Substitutions in a nanobody designed against a bacterial plasmid stabilization protein

The target was a bacterial plasmid stabilization system protein, or possibly one domain of it. The site lay near its N-terminus, where a β-strand and the helical region that follows present a mixture of aliphatic and polar side chains.

Target sequence: MYQVIVLPKALKDLSNLDKSIAKRVTDKLMWLSDKIETINPLALKSNLSGFYKLKIGGYRALYDIDHIKKIIYVHKIGHRKEIYKY

The binder was a nanobody of 125 residues, with three complementarity-determining regions (CDRs). Residues are numbered sequentially along each chain, not by an antibody convention.

Starting nanobody: QVQLVESGGGSVQAGGSLRLSCAASGQTSSINVMGWFRQAPGKEREGVAALLTRIGIAYYADSVKGRFTVSLDNAKNTVYLQMNSLKPEDTALYYCAAAVEAHLGWTSEEEYDYWGQGTQVTVSA

In silico complex, binder last:
């Protein structure tokens, strides 16, 4: 089972969301950590190798994965129109 | 560098309520997760509830959902566990724990950096 660490920028992003939306995001991230070994997450093709995005309704969480340590690092969270600005 | 002190444990009849407190002192601004664990006699310690302190999102074990509520008083650096509709199976030593990293693995004891000494909750039939 992978661990999820919410990095400082993403934690600030969560703090700016309505609590119900933030809860859905964290629930989906925990779902991802449970399913990661059975899913082929899409690569973030336009920017960097190894970065992925998770869809949560109109929101996105940008993450990468350390498969050796089995850690998912969450870098940014935002609305789908805003996520690439950071 | 963070000390945690639990209080509010005691004895109560089934159906009753108790509120546990976990007062944090020291470098408390570095804490991003506060969790409650419990250990019943003859059982392994298990996660009960947790709170992402900066954003106020709480998680609960299925066995306590709807009965227990975790909350934070920022001014006092104190986390509470309101336990309602208590059952004999809730009898356990309850521990408060705190973590510096904002991890979502709230049931994993190894993710917590600081632990309290525990407070006993006893629920009689």

All structures and changes in binding described here were predicted by computer, and none was measured in the laboratory.

In the starting complex, the nanobody's CDR2 lay across the target's helical region. Its Arg54 met target Leu11, Ile55 met Leu14 and Ser15, and Ile57 met Ala22 and Lys23, while Tyr59 rested against Lys23 and Met30 and hydrogen-bonded to Thr26. CDR3 ran beside the target's strand, and its Leu104 nestled among target Val4, Val6, Thr26, Leu29 and Met30. Each variant was compared with the parent sequence, meaning the best design up to that point.

The substitution A102N, in CDR3, was predicted to be strongly deleterious. The nanobody's Ala102 had formed a backbone hydrogen bond with target Val6 while its methyl group lay against Leu11. The variant could not be placed reliably on the target, perhaps because a larger, polar side chain fitted poorly beside the leucine.

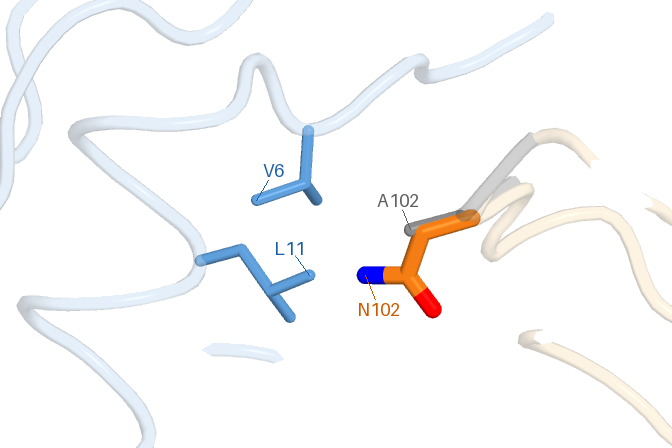
A102N is shown with target Val6 and Leu11, with the old side chain in gray, the new one in orange and target residues in blue. Each close-up shows one of several predicted models, with close polar atoms joined by dashes; the text follows the consensus of the predictions, so the two can differ.

N32R, in CDR1, was also predicted to be highly deleterious. Asn32 had only grazed target Leu11, yet arginine left the binding orientation uncertain. Its long, charged side chain may have crowded this nonpolar spot.

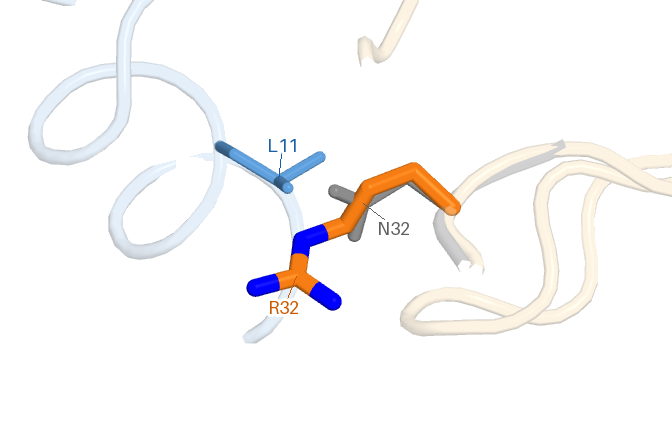
N32R is shown with target Leu11.

For A102I, the prediction was strongly deleterious, again without a dependable complex. Isoleucine is hydrophobic and might have suited target Leu11, so its sharing the fate of asparagine suggested that space, more than polarity, was limiting where the two backbones met.

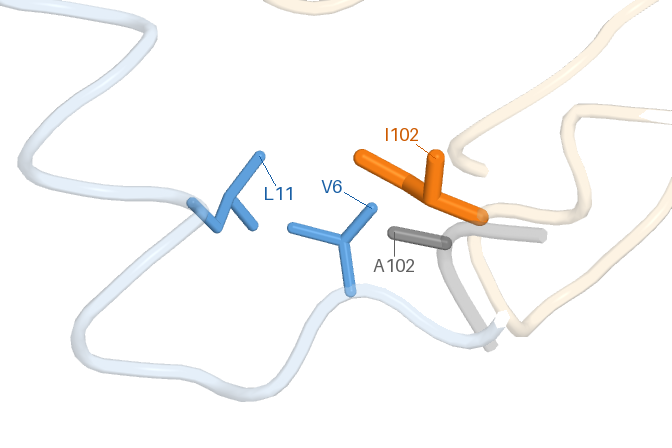
A102I is shown with target Val6 and Leu11.

T107S, in CDR3, was predicted to be neutral. Neither threonine nor serine made a lasting contact with the target, and the substitution was not retained.

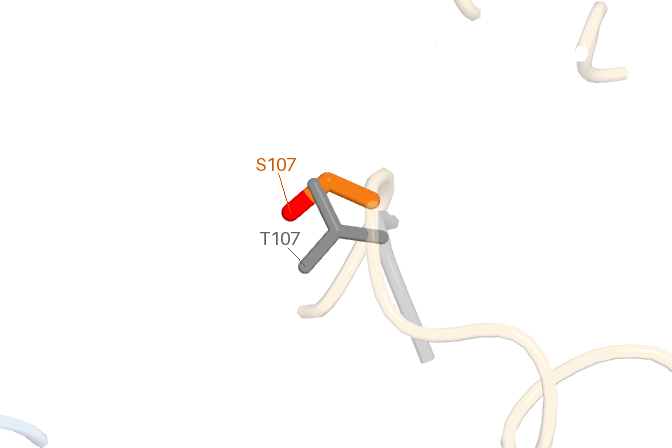
T107S is shown, with no target residue close enough to draw.

The CDR2 substitution G56P was predicted to be deleterious. Gly56 had just brushed target Lys19, and the variant had no well-defined placement. Glycine permits backbone angles closed to other residues, so proline may have distorted the loop between the contacting residues Ile55 and Ile57.

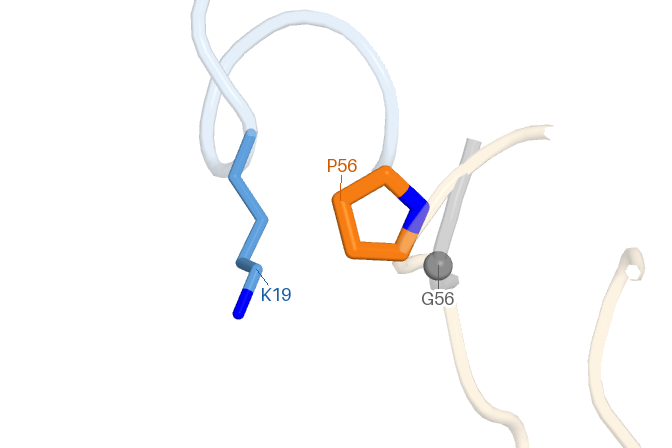
G56P is shown with target Lys19.

E111M, in CDR3, was predicted to be strongly beneficial. Glu111 had lain against target Gln3, and methionine kept that contact while also reaching Ile5. A flexible, uncharged side chain probably covered this face of the strand better than a carboxylate, which is costly to shield from water. The variant became the parent sequence.

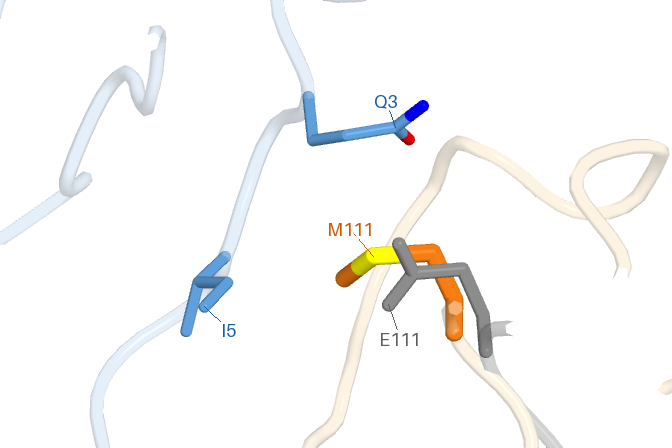
E111M is shown with target Gln3 and Ile5.

A beneficial effect was predicted for E101Q, also in CDR3. Both glutamate and glutamine leaned on target Ile5, so the contacts did not explain the gain. The two are nearly identical in shape, and removing a charge beside the isoleucine may have helped. Gln101 joined Met111 in the parent sequence.

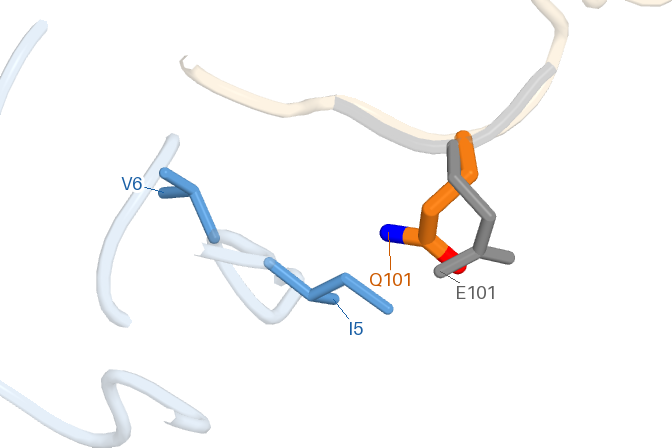
E101Q is shown with target Ile5 and Val6.

Together, G56T and A58T were predicted to be deleterious. Before and after, these CDR2 positions made only glancing contact with target Lys19 and Lys23, respectively. The β-branched threonines added no packing and may have strained the loop, but their effects could not be separated.

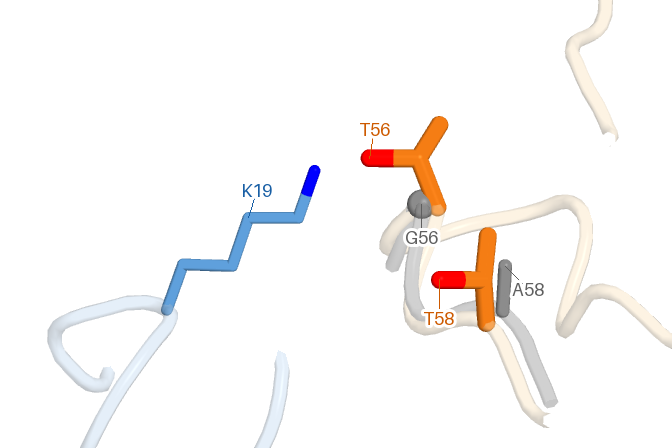
G56T and A58T are shown with target Lys19.

R54K proved neutral in the prediction. Arg54 had rested on target Leu11, whereas lysine found no consistent partner, which suggested that this contact contributed little. The parent sequence kept arginine.

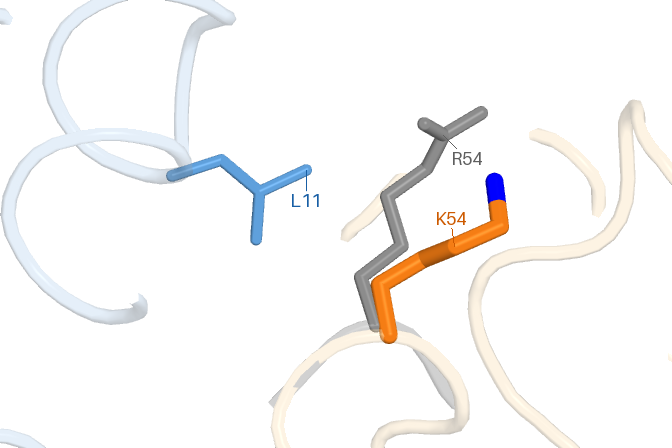
R54K is shown with target Leu11.

The CDR2 substitution L52V was predicted to be severely deleterious. Leu52 had lightly touched target Thr26, and valine lightly touched Leu11 instead. Elsewhere, the nanobody's Tyr59 lost its contact with Lys23, while Met111 gained packing on Ile5, a contact that came and went between models. These small shifts hardly accounted for the outcome, although leucine may have supported the surrounding loops in a way that the shorter valine could not.

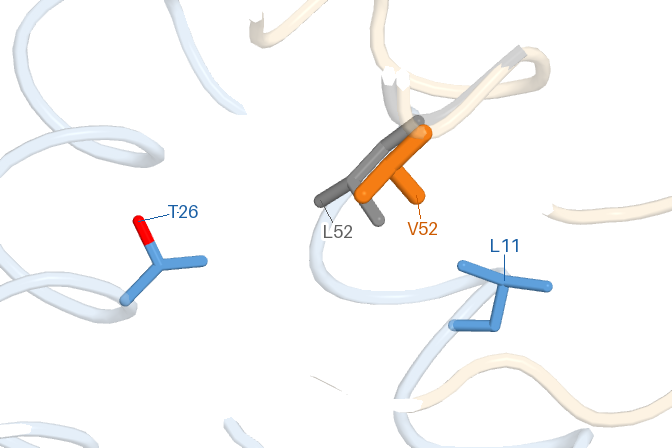
L52V is shown with target Leu11 and Thr26.

The pairing of I55V in CDR2 with H103F in CDR3 was predicted to be beneficial. Ile55 had by then been contacting target Leu11, Leu14 and Ser15, of which valine kept only Leu14. His103 had skimmed Val4 and Ile5, whereas phenylalanine settled against Gln3. The nanobody's Gly105 gained a backbone hydrogen bond to Gln3, while Ser108 lost its hydrogen bond to that residue and Tyr59 lost its packing on Lys23. This variant alone could not assign the gain to either substitution, and both entered the parent sequence.

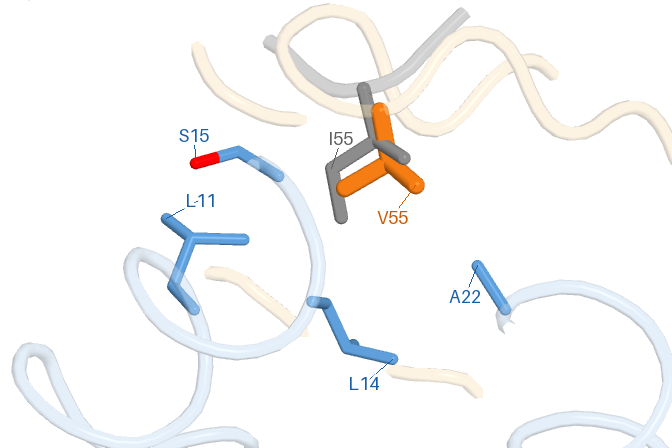
I55V is shown with target Leu11, Leu14, Ser15 and Ala22.

Q101E combined with D113N was predicted to be neutral and was not kept. Position 101 stayed against target Ile5, and position 113 in CDR3 made no persistent contact in either form. Since glutamine had earlier been preferred at 101, removing the nearby charge at 113 may have offset the return of glutamate, or the preference may have faded in the new parent sequence.

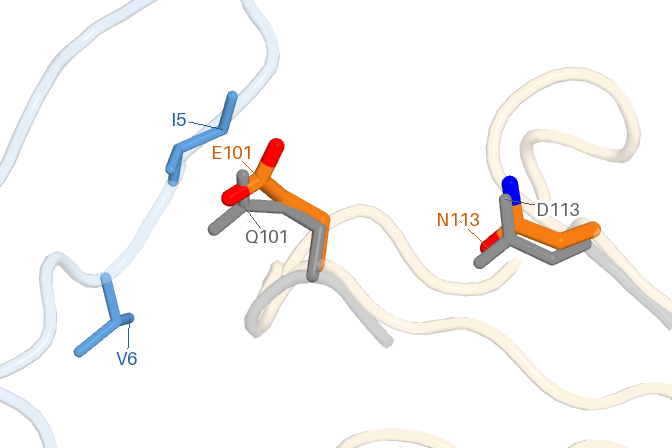
Q101E and D113N are shown with target Ile5 and Val6.

F103Y was predicted to be strongly deleterious. Where phenylalanine had lain against target Gln3, tyrosine lay against Ile5. The nanobody's Gln101 lost its own contact with Ile5 and Gly105 lost its hydrogen bond to Gln3, although Tyr59 regained Lys23. The added hydroxyl apparently moved the ring and unsettled CDR3 along the strand.

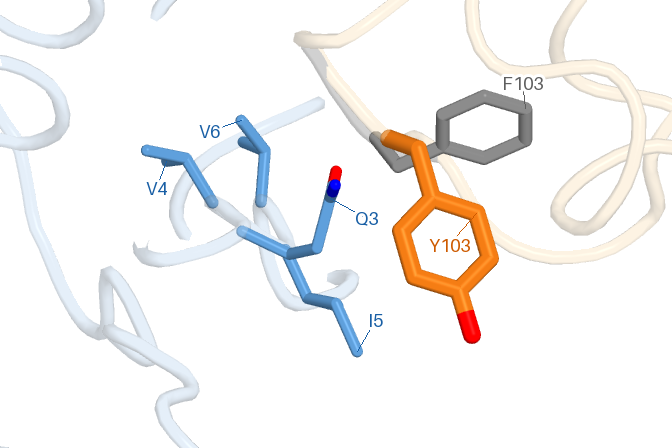
F103Y is shown with target Gln3, Val4, Ile5 and Val6.

For M111N, a deleterious effect was predicted. Methionine had packed against target Gln3, which the shorter asparagine scarcely reached. As asparagine is also uncharged, the advantage of methionine over glutamate probably involved length and nonpolar surface, and not just the loss of charge.

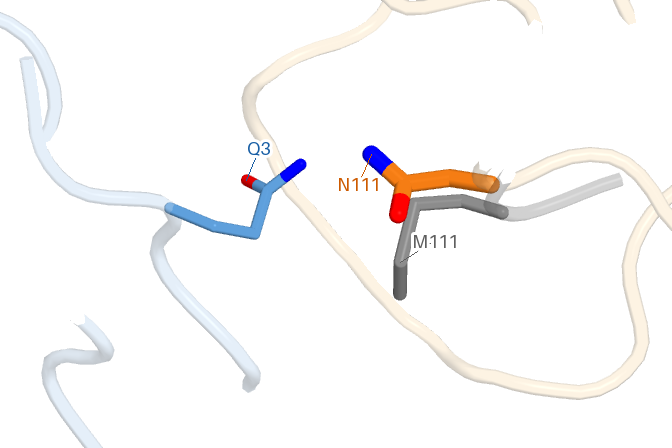
M111N is shown with target Gln3.

The combination of V55G and Q101G was predicted to be highly deleterious. It removed the side chains that had met target Leu14 and Ile5, respectively, and no trustworthy complex emerged. Lost packing or extra flexibility in either loop could have been responsible.

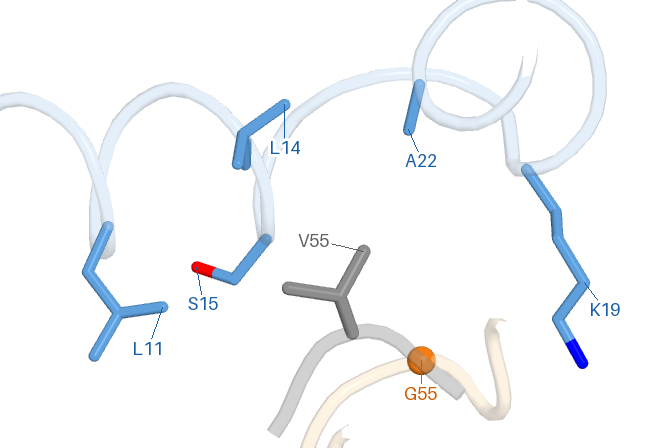
V55G is shown with target Leu11, Leu14, Ser15, Lys19 and Ala22, with the variant superimposed on the earlier design's pose.

N32S with A102K was likewise predicted to be strongly deleterious. Both original residues had been near target Leu11, with Ala102 also bonded through its backbone to Val6, and the variant could not be positioned with confidence. Lysine fitted the pattern of larger residues faring badly at 102, though a contribution from serine could not be excluded.

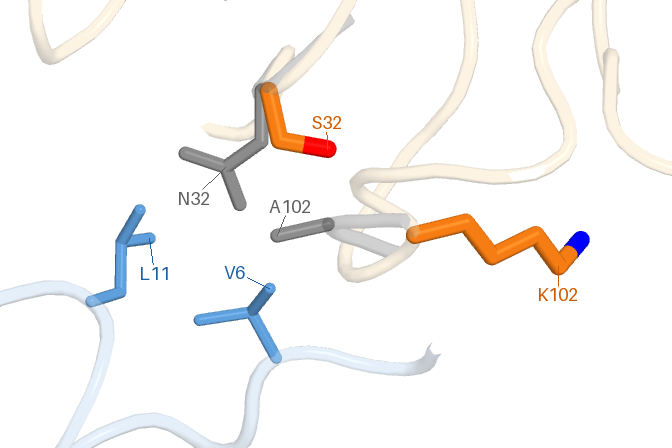
A102K and N32S are shown with target Val6 and Leu11, with the variant superimposed on the earlier design's pose.

The reversion V55I was predicted to be neutral, although isoleucine added a contact with target Leu11 to the one with Leu14. Valine stayed in the parent sequence. Because this variant isolated position 55, it pointed to H103F as the source of the earlier joint gain.

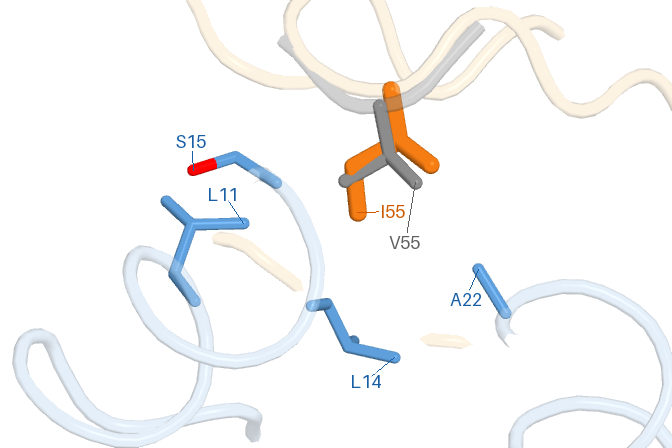
V55I is shown with target Leu11, Leu14, Ser15 and Ala22.

V55T, too, was neutral by prediction and was not adopted. Threonine, shaped much like valine, kept the contact with target Leu14 and also met Ser15. The position evidently tolerated a hydroxyl, perhaps because it lay beside that polar residue.

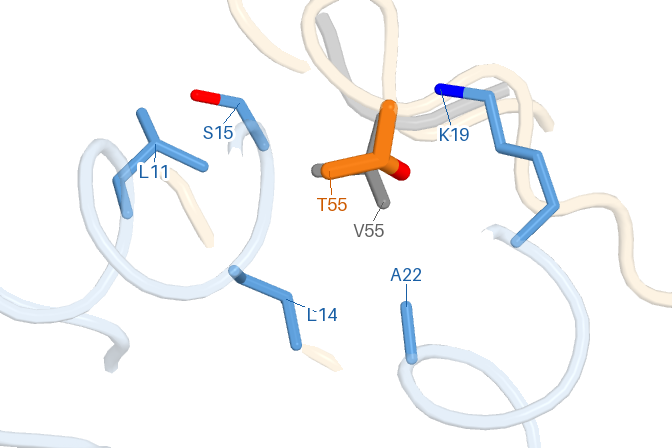
V55T is shown with target Leu11, Leu14, Ser15, Lys19 and Ala22.

The best design overall carried I55V, E101Q, H103F and E111M. It was predicted to bind far better than the starting nanobody, with a confidently modelled interface.

Final nanobody: QVQLVESGGGSVQAGGSLRLSCAASGQTSSINVMGWFRQAPGKEREGVAALLTRVGIAYYADSVKGRFTVSLDNAKNTVYLQMNSLKPEDTALYYCAAAVQAFLGWTSEEMYDYWGQGTQVTVSA

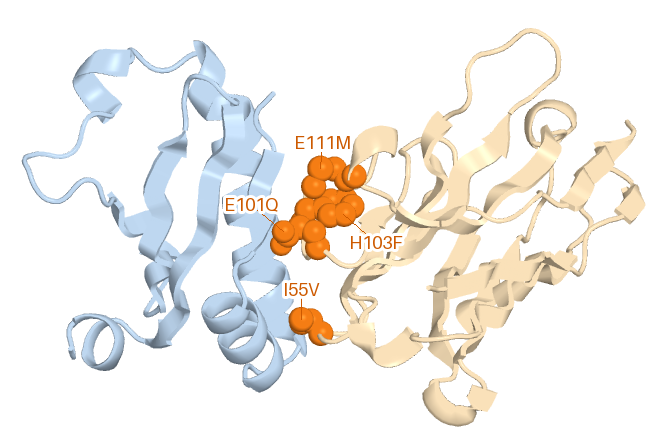
The final complex is shown with the target in pale blue, the nanobody in pale orange and the side chains that differ from the start as orange spheres.

For this target, the predictions favored a CDR3 fitted closely along the N-terminal strand, with backbone hydrogen bonds from Ala102 to target Val6, Leu104 to Val4 and Gly105 to Gln3. Leu104, which was never varied, occupied the largely hydrophobic patch between strand and helix. The predicted gains came around target Gln3 and Ile5, from a long nonpolar methionine at nanobody position 111, phenylalanine at 103 and, less certainly, an uncharged glutamine at 101. Across the helical region, position 55 accepted valine, isoleucine or threonine against target Leu14, and 54 accepted arginine or lysine. The unvaried Ile57 and Tyr59 met target Ala22, Lys23 and Thr26, and the backbone of Ala58 hydrogen-bonded to Lys23.

The predictions argued against anything larger than alanine at 102, tyrosine at 103, a short polar residue at 111, and glycines at both 55 and 101. They also favored keeping Asn32, Leu52 and Gly56, where the replacements tried fared poorly even though the original residues hardly met the target.